The target was a ketosteroid isomerase-related protein from Chloroflexota.

Target sequence: MEESVRAVLALWDAFDHLDFDAAGALLADDFVCEWPQSGERIRGRANFVAVNAHYPGRWRIRVLRVVAGGDEVVTEVEATWGEEKARAISFFRVRNGRICHLREFWPEPYPAQAWRAAWVEQG

Starting minibinder sequence: MNPFPPMVSKVFAAIDLLKKLYKNSSPEEVKEAVRTATDDIAEEFKGDPEETEYLYETMLDMYFNQ

The predicted pose of the binder on its target:
Amino acid sequence: MEESVRAVLALWDAFDHLDFDAAGALLADDFVCEWPQSGERIRGRANFVAVNAHYPGRWRIRVLRVVAGGDEVVTEVEATWGEEKARAISFFRVRNGRICHLREFWPEPYPAQAWRAAWVEQG
Amino acid sequence: MNPFPPMVSKVFAAIDLLKKLYKNSSPEEVKEAVRTATDDIAEEFKGDPEETEYLYETMLDMYFNQ
């Protein structure tokens, strides 16, 4: 559990520093990433590293929340460029100290909904 | 990382457009155009100087090497 959390936090730290070699070293040989929102799968650490290395901009990563149980770790992170913010909810599986699976969502912000305004507060 | 936030979408759109408009232009003309596009994006999304300069280098790489 603690080892699993350390591996996942190290991955986000590697991305925060654009250290893609360090990021790759944290992944298992049979690593797979899934993005259910697009239906895409990435097989292998080299492909995952390449996708992230070609993503434009130096995005700062802030880990907002970590939840762990057994070999699973879930994170909520915020990525920032200027005033642009993106949020990811990432479900990791860790095996032998290395990340072997990632299932990840990038929720799109949407406006507050007028039909429910009486029952919500806006932050 | 995936999605394409508005800033990232504008970067890809700008590169596609610049490659069409400047395909017969000198490298110096291209670099100037990339700088202008980068500055416009940074102004819209409030990139700081370090973020903007890194983006410029990234956009140059996207234009010339990708």
């Amino acid at each position: 559990m603690e080892e699993s959390v350390r591996a996942v936090l190290a991955l986000w730290d590697a991305f925060d520093h654009l250290d893609f070699d360090a990021a790759g070293a944290l992944l298992a040989d049979d690593f797979v990433c899934e993005w259910p929102q697009s239906g895409e799968r990435i097989r292998g650490r080299a492909n995952f590293v390449a996708v992230n290395a070609h993503y434009p901009g130096r995005w700062r990563i802030r880990v907002l929340r970590v939840v762990a149980g057994g070999d699973e770790v879930v994170t909520e992170v915020e990525a920032t460029w200027g005033e642009e913010k993106a949020r990811a909810i990432s479900f990791f599986r860790v095996r032998n100290g290395r990340i072997c699976h990632l299932r990840e969502f990038w929720p799109e912000p949407y406006p507050a909904q007028a039909w429910r305004a009486a029952w919500v507060e806006q932050g | 990382m995936n999605p394409f936030p508005p800033m990232v979408s504008k970067v890809f759109a700008a590169i596609d457009l610049l490659k069409k408009l400047y395909k017969n232009s000198s490298p110096e003309e291209v670099k100037e155009a990339v700088r202008t596009a980068t500055d416009d994006i940074a102004e819209e999304f409030k990139g700081d100087p370090e973020e903007t300069e890194y983006l410029y280098e990234t956009m140059l790489d996207m234009y010339f090497n990708q």

Nothing was measured in the laboratory: all structures and effects came from computational predictions of the interface.

Step 1 introduced L55W into helix 3 of the starting binder, the initial template. Against the target, it made for a far worse predicted binder. L55 had rested against target W81, whereas the mutant could not be placed reliably. The much larger indole probably did not fit there.

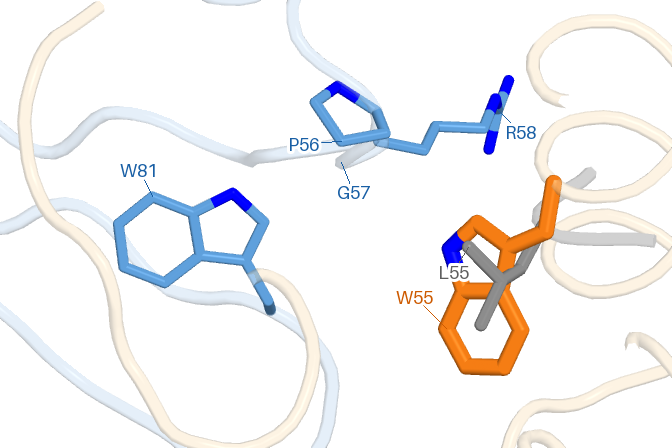
L55W near target P56, G57, R58 and W81, with the old side chain in gray, the new one in orange and target residues in blue. Throughout, dashed lines are the polar contacts of just the one model drawn; the text goes by what most predictions agree on, which may be fewer bonds.

Step 2 combined F45M in helix 2 with L55A in helix 3, and was predicted to render the binder far less potent at binding than the template. Both original residues had contacted target W81, and F45 had also met target E84 and formed a backbone hydrogen bond with E83. No dependable binding mode remained. Reduced hydrophobic cover for W81 was a plausible cause, although neither mutation could be blamed individually.

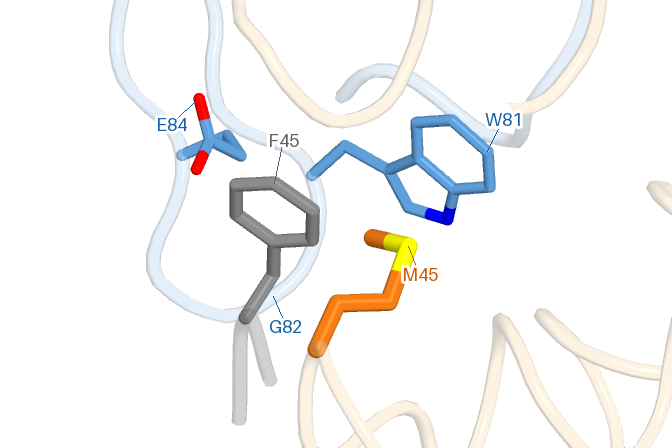
F45M beside target W81, G82 and E84.

Step 3 placed P6E in helix 1; in short, predicted binding was worse. P6 had lain against target E84, and the mutant's position on the target was uncertain. Glutamate may have repelled E84, besides removing the rigid proline ring.

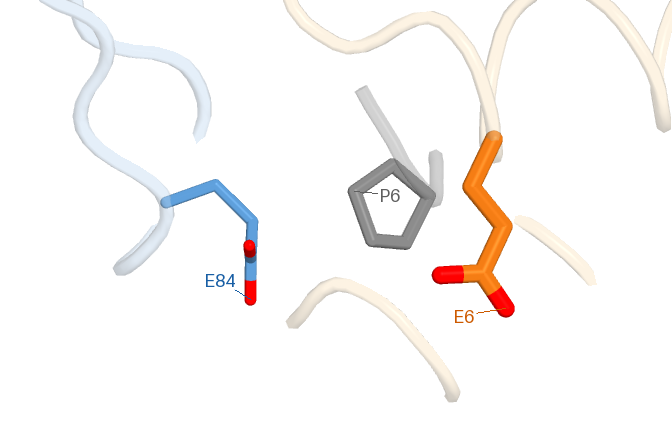
P6E beside target E84.

Step 4 introduced M1E in the N-terminal loop and T58V in helix 3, which together lowered predicted binding. Binder position 1 had no stable target contact before or after, and valine met target P56 as threonine had. The contacts did not explain the decline.

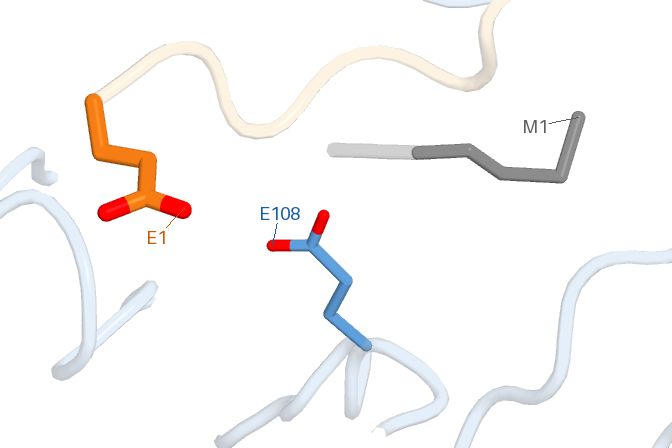
M1E near target E108, with the old binder superimposed on the new pose.

Step 5, A42V in helix 2, was harmful for predicted binding. Alanine had only grazed target W81, while valine packed against it. Binder N2 gained contact with target W106, and binder L55 with target P56. However, binder F4 and P5 lost contact with target Y55 and E84, respectively, and binder E51 lost its hydrogen bond to the target G82 backbone. The added bulk may have shifted the binder unfavorably.

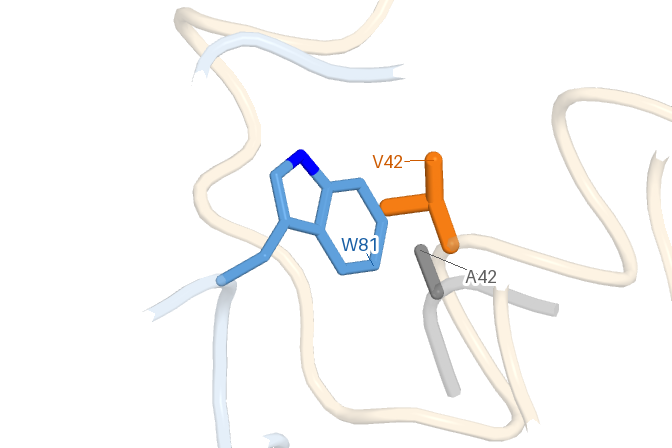
A42V beside target W81.

In step 6, P5Y in the N-terminal loop made for an essentially unchanged predicted binder. Proline had contacted target W59 and E84; tyrosine instead reached target A86 and W106 and hydrogen-bonded to the P107 backbone. Binder F4 also left target Y55. Gains and losses apparently balanced, and P5 was kept.

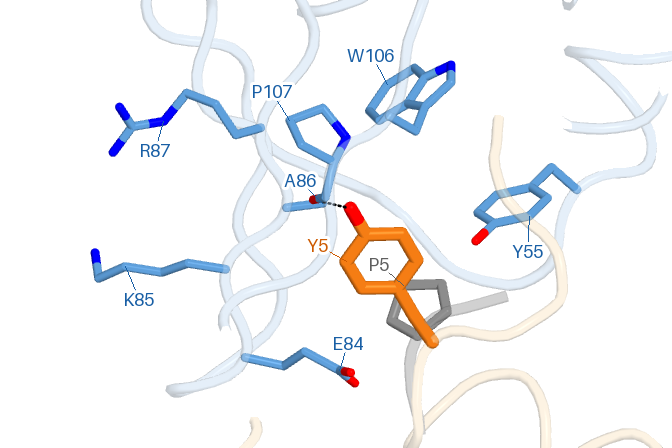
P5Y among target Y55, E84, A86, W106 and P107.

In step 7, G47L, in the loop between helices 2 and 3, was predicted to make binding less potent. Glycine had only brushed target W81 and G82, and leucine yielded no trustworthy complex. The turn may have needed glycine's small size or backbone freedom. The starting design remained the template.

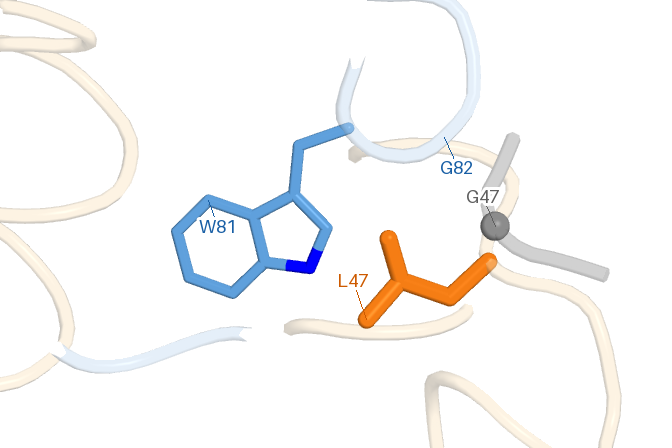
G47L beside target W81 and G82.

Step 8 paired M1F with N2G in the N-terminal loop; the prediction, in brief, was better binding. Neither original residue had held a stable target contact. F1 now settled among target Y55, W59, I61, A79 and W106, a largely hydrophobic pocket suited to a nonpolar ring, and its backbone hydrogen-bonded to target N52. G2 lightly touched target W35 and W106, while binder F4 lost contact with target Y55. Glycine's flexibility may have let the terminus reach the pocket, but this step did not separate the mutations. Both entered the template.

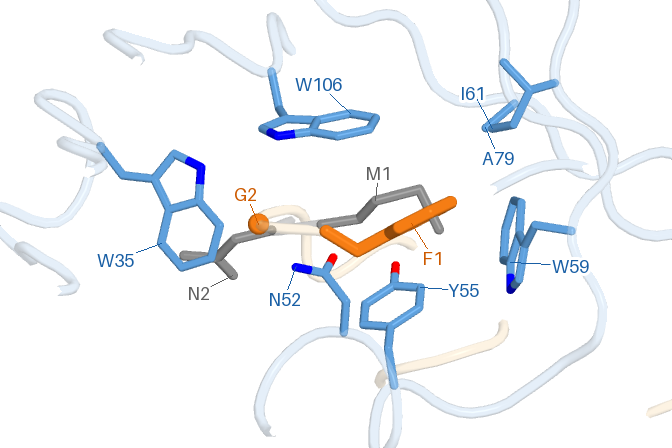
M1F and N2G among target W35, N52, Y55, W59, I61, A79 and W106.

Introducing P6N into helix 1 in step 9 reduced predicted binding. Proline's packing against target E84 gave way to a hydrogen bond from the binder backbone. Because neutral asparagine also fared worse, loss of the ring could account for both results at this position better than charge repulsion alone.

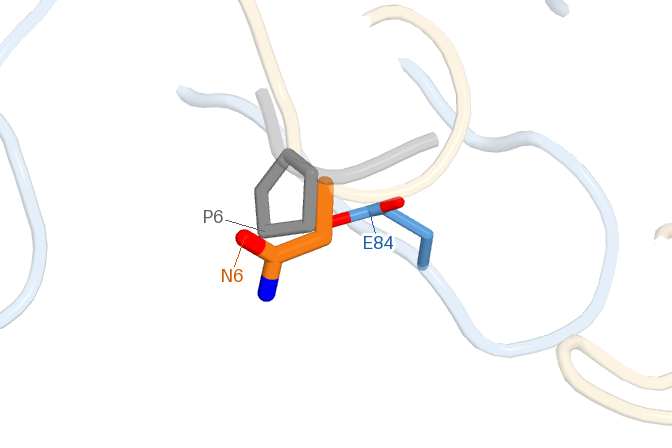
P6N beside target E84.

For modelled binding, T58N in helix 3, step 10, was beneficial. Asparagine preserved the contact with target P56 and added a hydrogen bond to the target G57 backbone, although binder V8 lost contact with target W59. Its amide probably supplied a bond that threonine was too short to make and that the earlier valine could not form. N58 was carried forward.

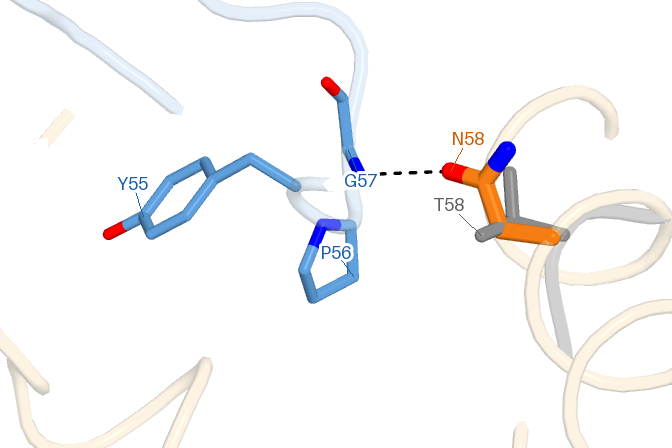
T58N beside target Y55, P56 and G57.

In step 11, P5T in the N-terminal loop made for a better predicted binder. Threonine stayed against target W59 and replaced proline's packing on target E84 with a hydrogen bond. With both a methyl and a hydroxyl group, it seemed to suit the aromatic and acidic neighbors that the larger tyrosine had abandoned. T5 joined the template.

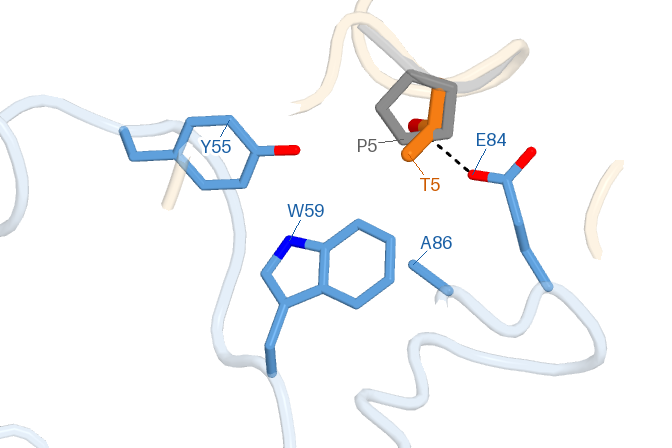
P5T among target Y55, W59, E84 and A86.

Step 12, P3R in the same loop, was predicted to leave the binder about as potent as the template. Arginine retained proline's backbone hydrogen bond to target Y55 and packing on W106, adding a hydrogen bond to the W106 backbone and contact with target E108. Binder T5 gained interactions with target Y55 and E84, but binder F1 lost target I61. Looser seating in the pocket may have offset the gains, and P3 stayed.

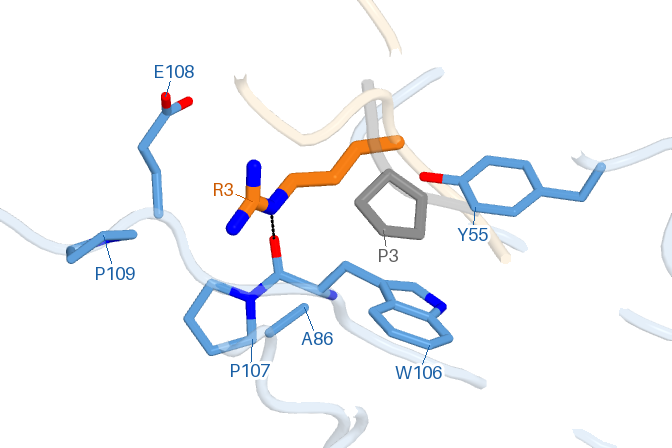
P3R near target Y55, W106, P107 and E108.

Step 13 was F1M at the N-terminus; in short, predicted binding hardly changed. Methionine kept the backbone hydrogen bond to target N52 and all the pocket contacts except I61. An aromatic ring therefore seemed dispensable. Since the original M1 had not engaged the pocket, N2G may have mattered in step 8, although the template had also changed elsewhere. F1 was retained.

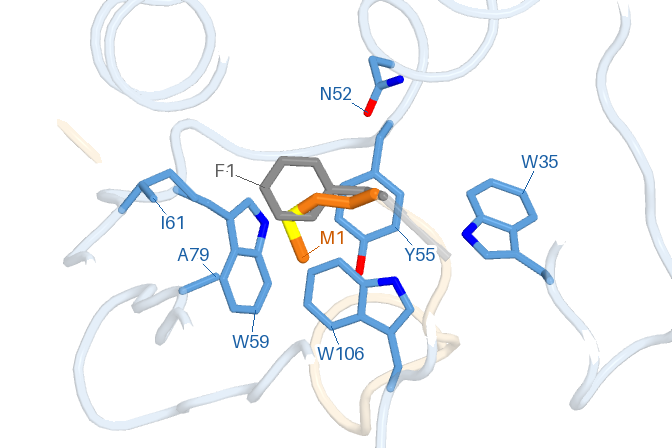
F1M among target N52, Y55, W59, I61, A79 and W106.

Introducing A42S into helix 2 in step 14 left predicted binding intact. Like alanine, serine only skimmed target W81, suggesting that this position tolerated small side chains better than branched valine. The template was unchanged.

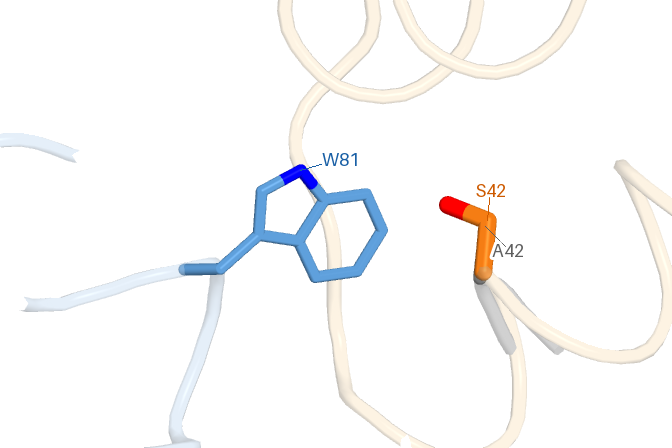
A42S beside target W81.

Step 15, M7H in helix 1, was very harmful for predicted binding. Histidine kept methionine's contacts with target W59 and W81 and its backbone hydrogen bond to E84, adding packing and a side-chain bond to E84. Binder D48 and E50 gained salt bridges to target R60, and binder F1 gained packing on target N52. However, F1 lost target A79, binder V8 lost target P56, and binder N58 lost its bond to target G57. A rigid, polar ring between the tryptophans may have displaced the surrounding interface, at a cost the new polar contacts did not repay. M7 was kept.

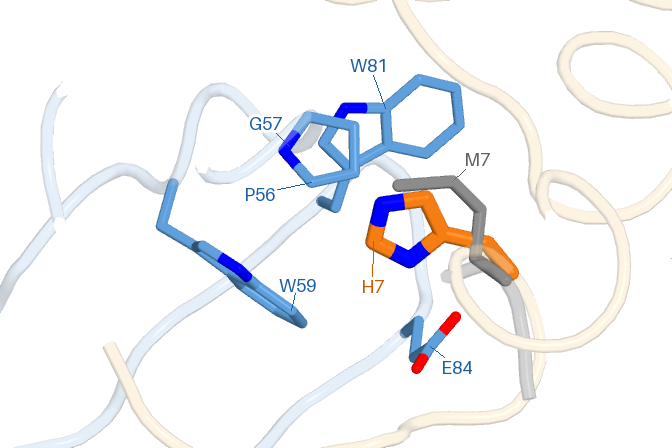
M7H among target P56, G57, W59, W81 and E84.

In step 16, P3R in the N-terminal loop with S9A in helix 1 made for a predicted binder comparable to the template. The gains and losses of step 12 recurred, now with a salt bridge from R3 to target E108. Neither serine nor alanine at binder position 9 engaged the target consistently. The charge pair apparently added little, and neither mutation was adopted.

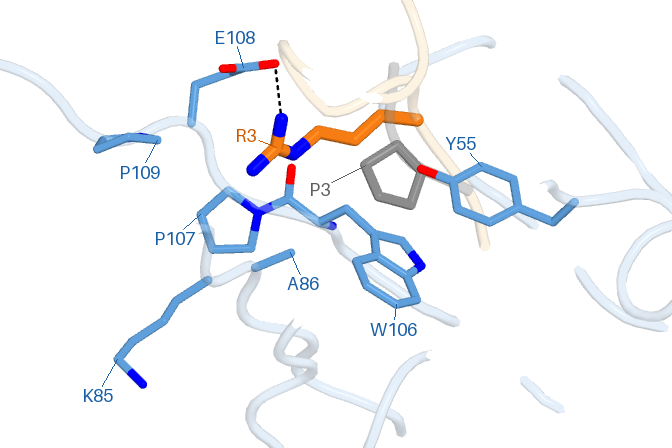
P3R near target Y55, K85, A86, W106 and E108.

The best design carried M1F, N2G, P5T and T58N. It was predicted to bind far better than the starting design, with a confidently modelled interface.

Final sequence: FGPFTPMVSKVFAAIDLLKKLYKNSSPEEVKEAVRTATDDIAEEFKGDPEETEYLYENMLDMYFNQ

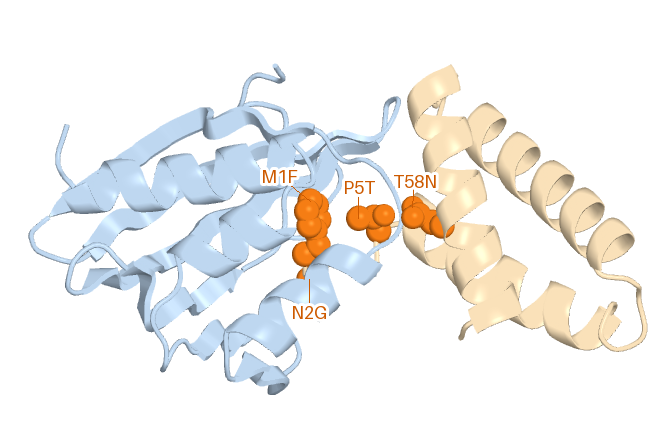
The final complex, with the target in pale blue, the binder in pale orange and side chains that differ from the start as orange spheres.

Overall, the predictions favored a binder whose N-terminus filled the target pocket formed by Y55, W59, I61, A79 and W106, using phenylalanine or methionine at position 1, followed by glycine. They also favored hydrophobic M7, F45 and L55 around target W81, and P6 against target E84. Binder V8, V11 and F12 covered target P56, and binder Y54 met target L18, G57 and R58, although these positions were not varied. Compact polar side chains helped where they added a hydrogen bond while still packing on the target, as T5 did with target E84 and W59, and N58 with target G57 and P56.

The predictions disfavored extra bulk near target W81 at binder positions 42, 47 and 55, shrinking F45 and L55 together, polar replacements for P6, and histidine at position 7. Additional contacts, even salt bridges, brought no predicted benefit when they came with poorer packing in the pocket around binder position 1.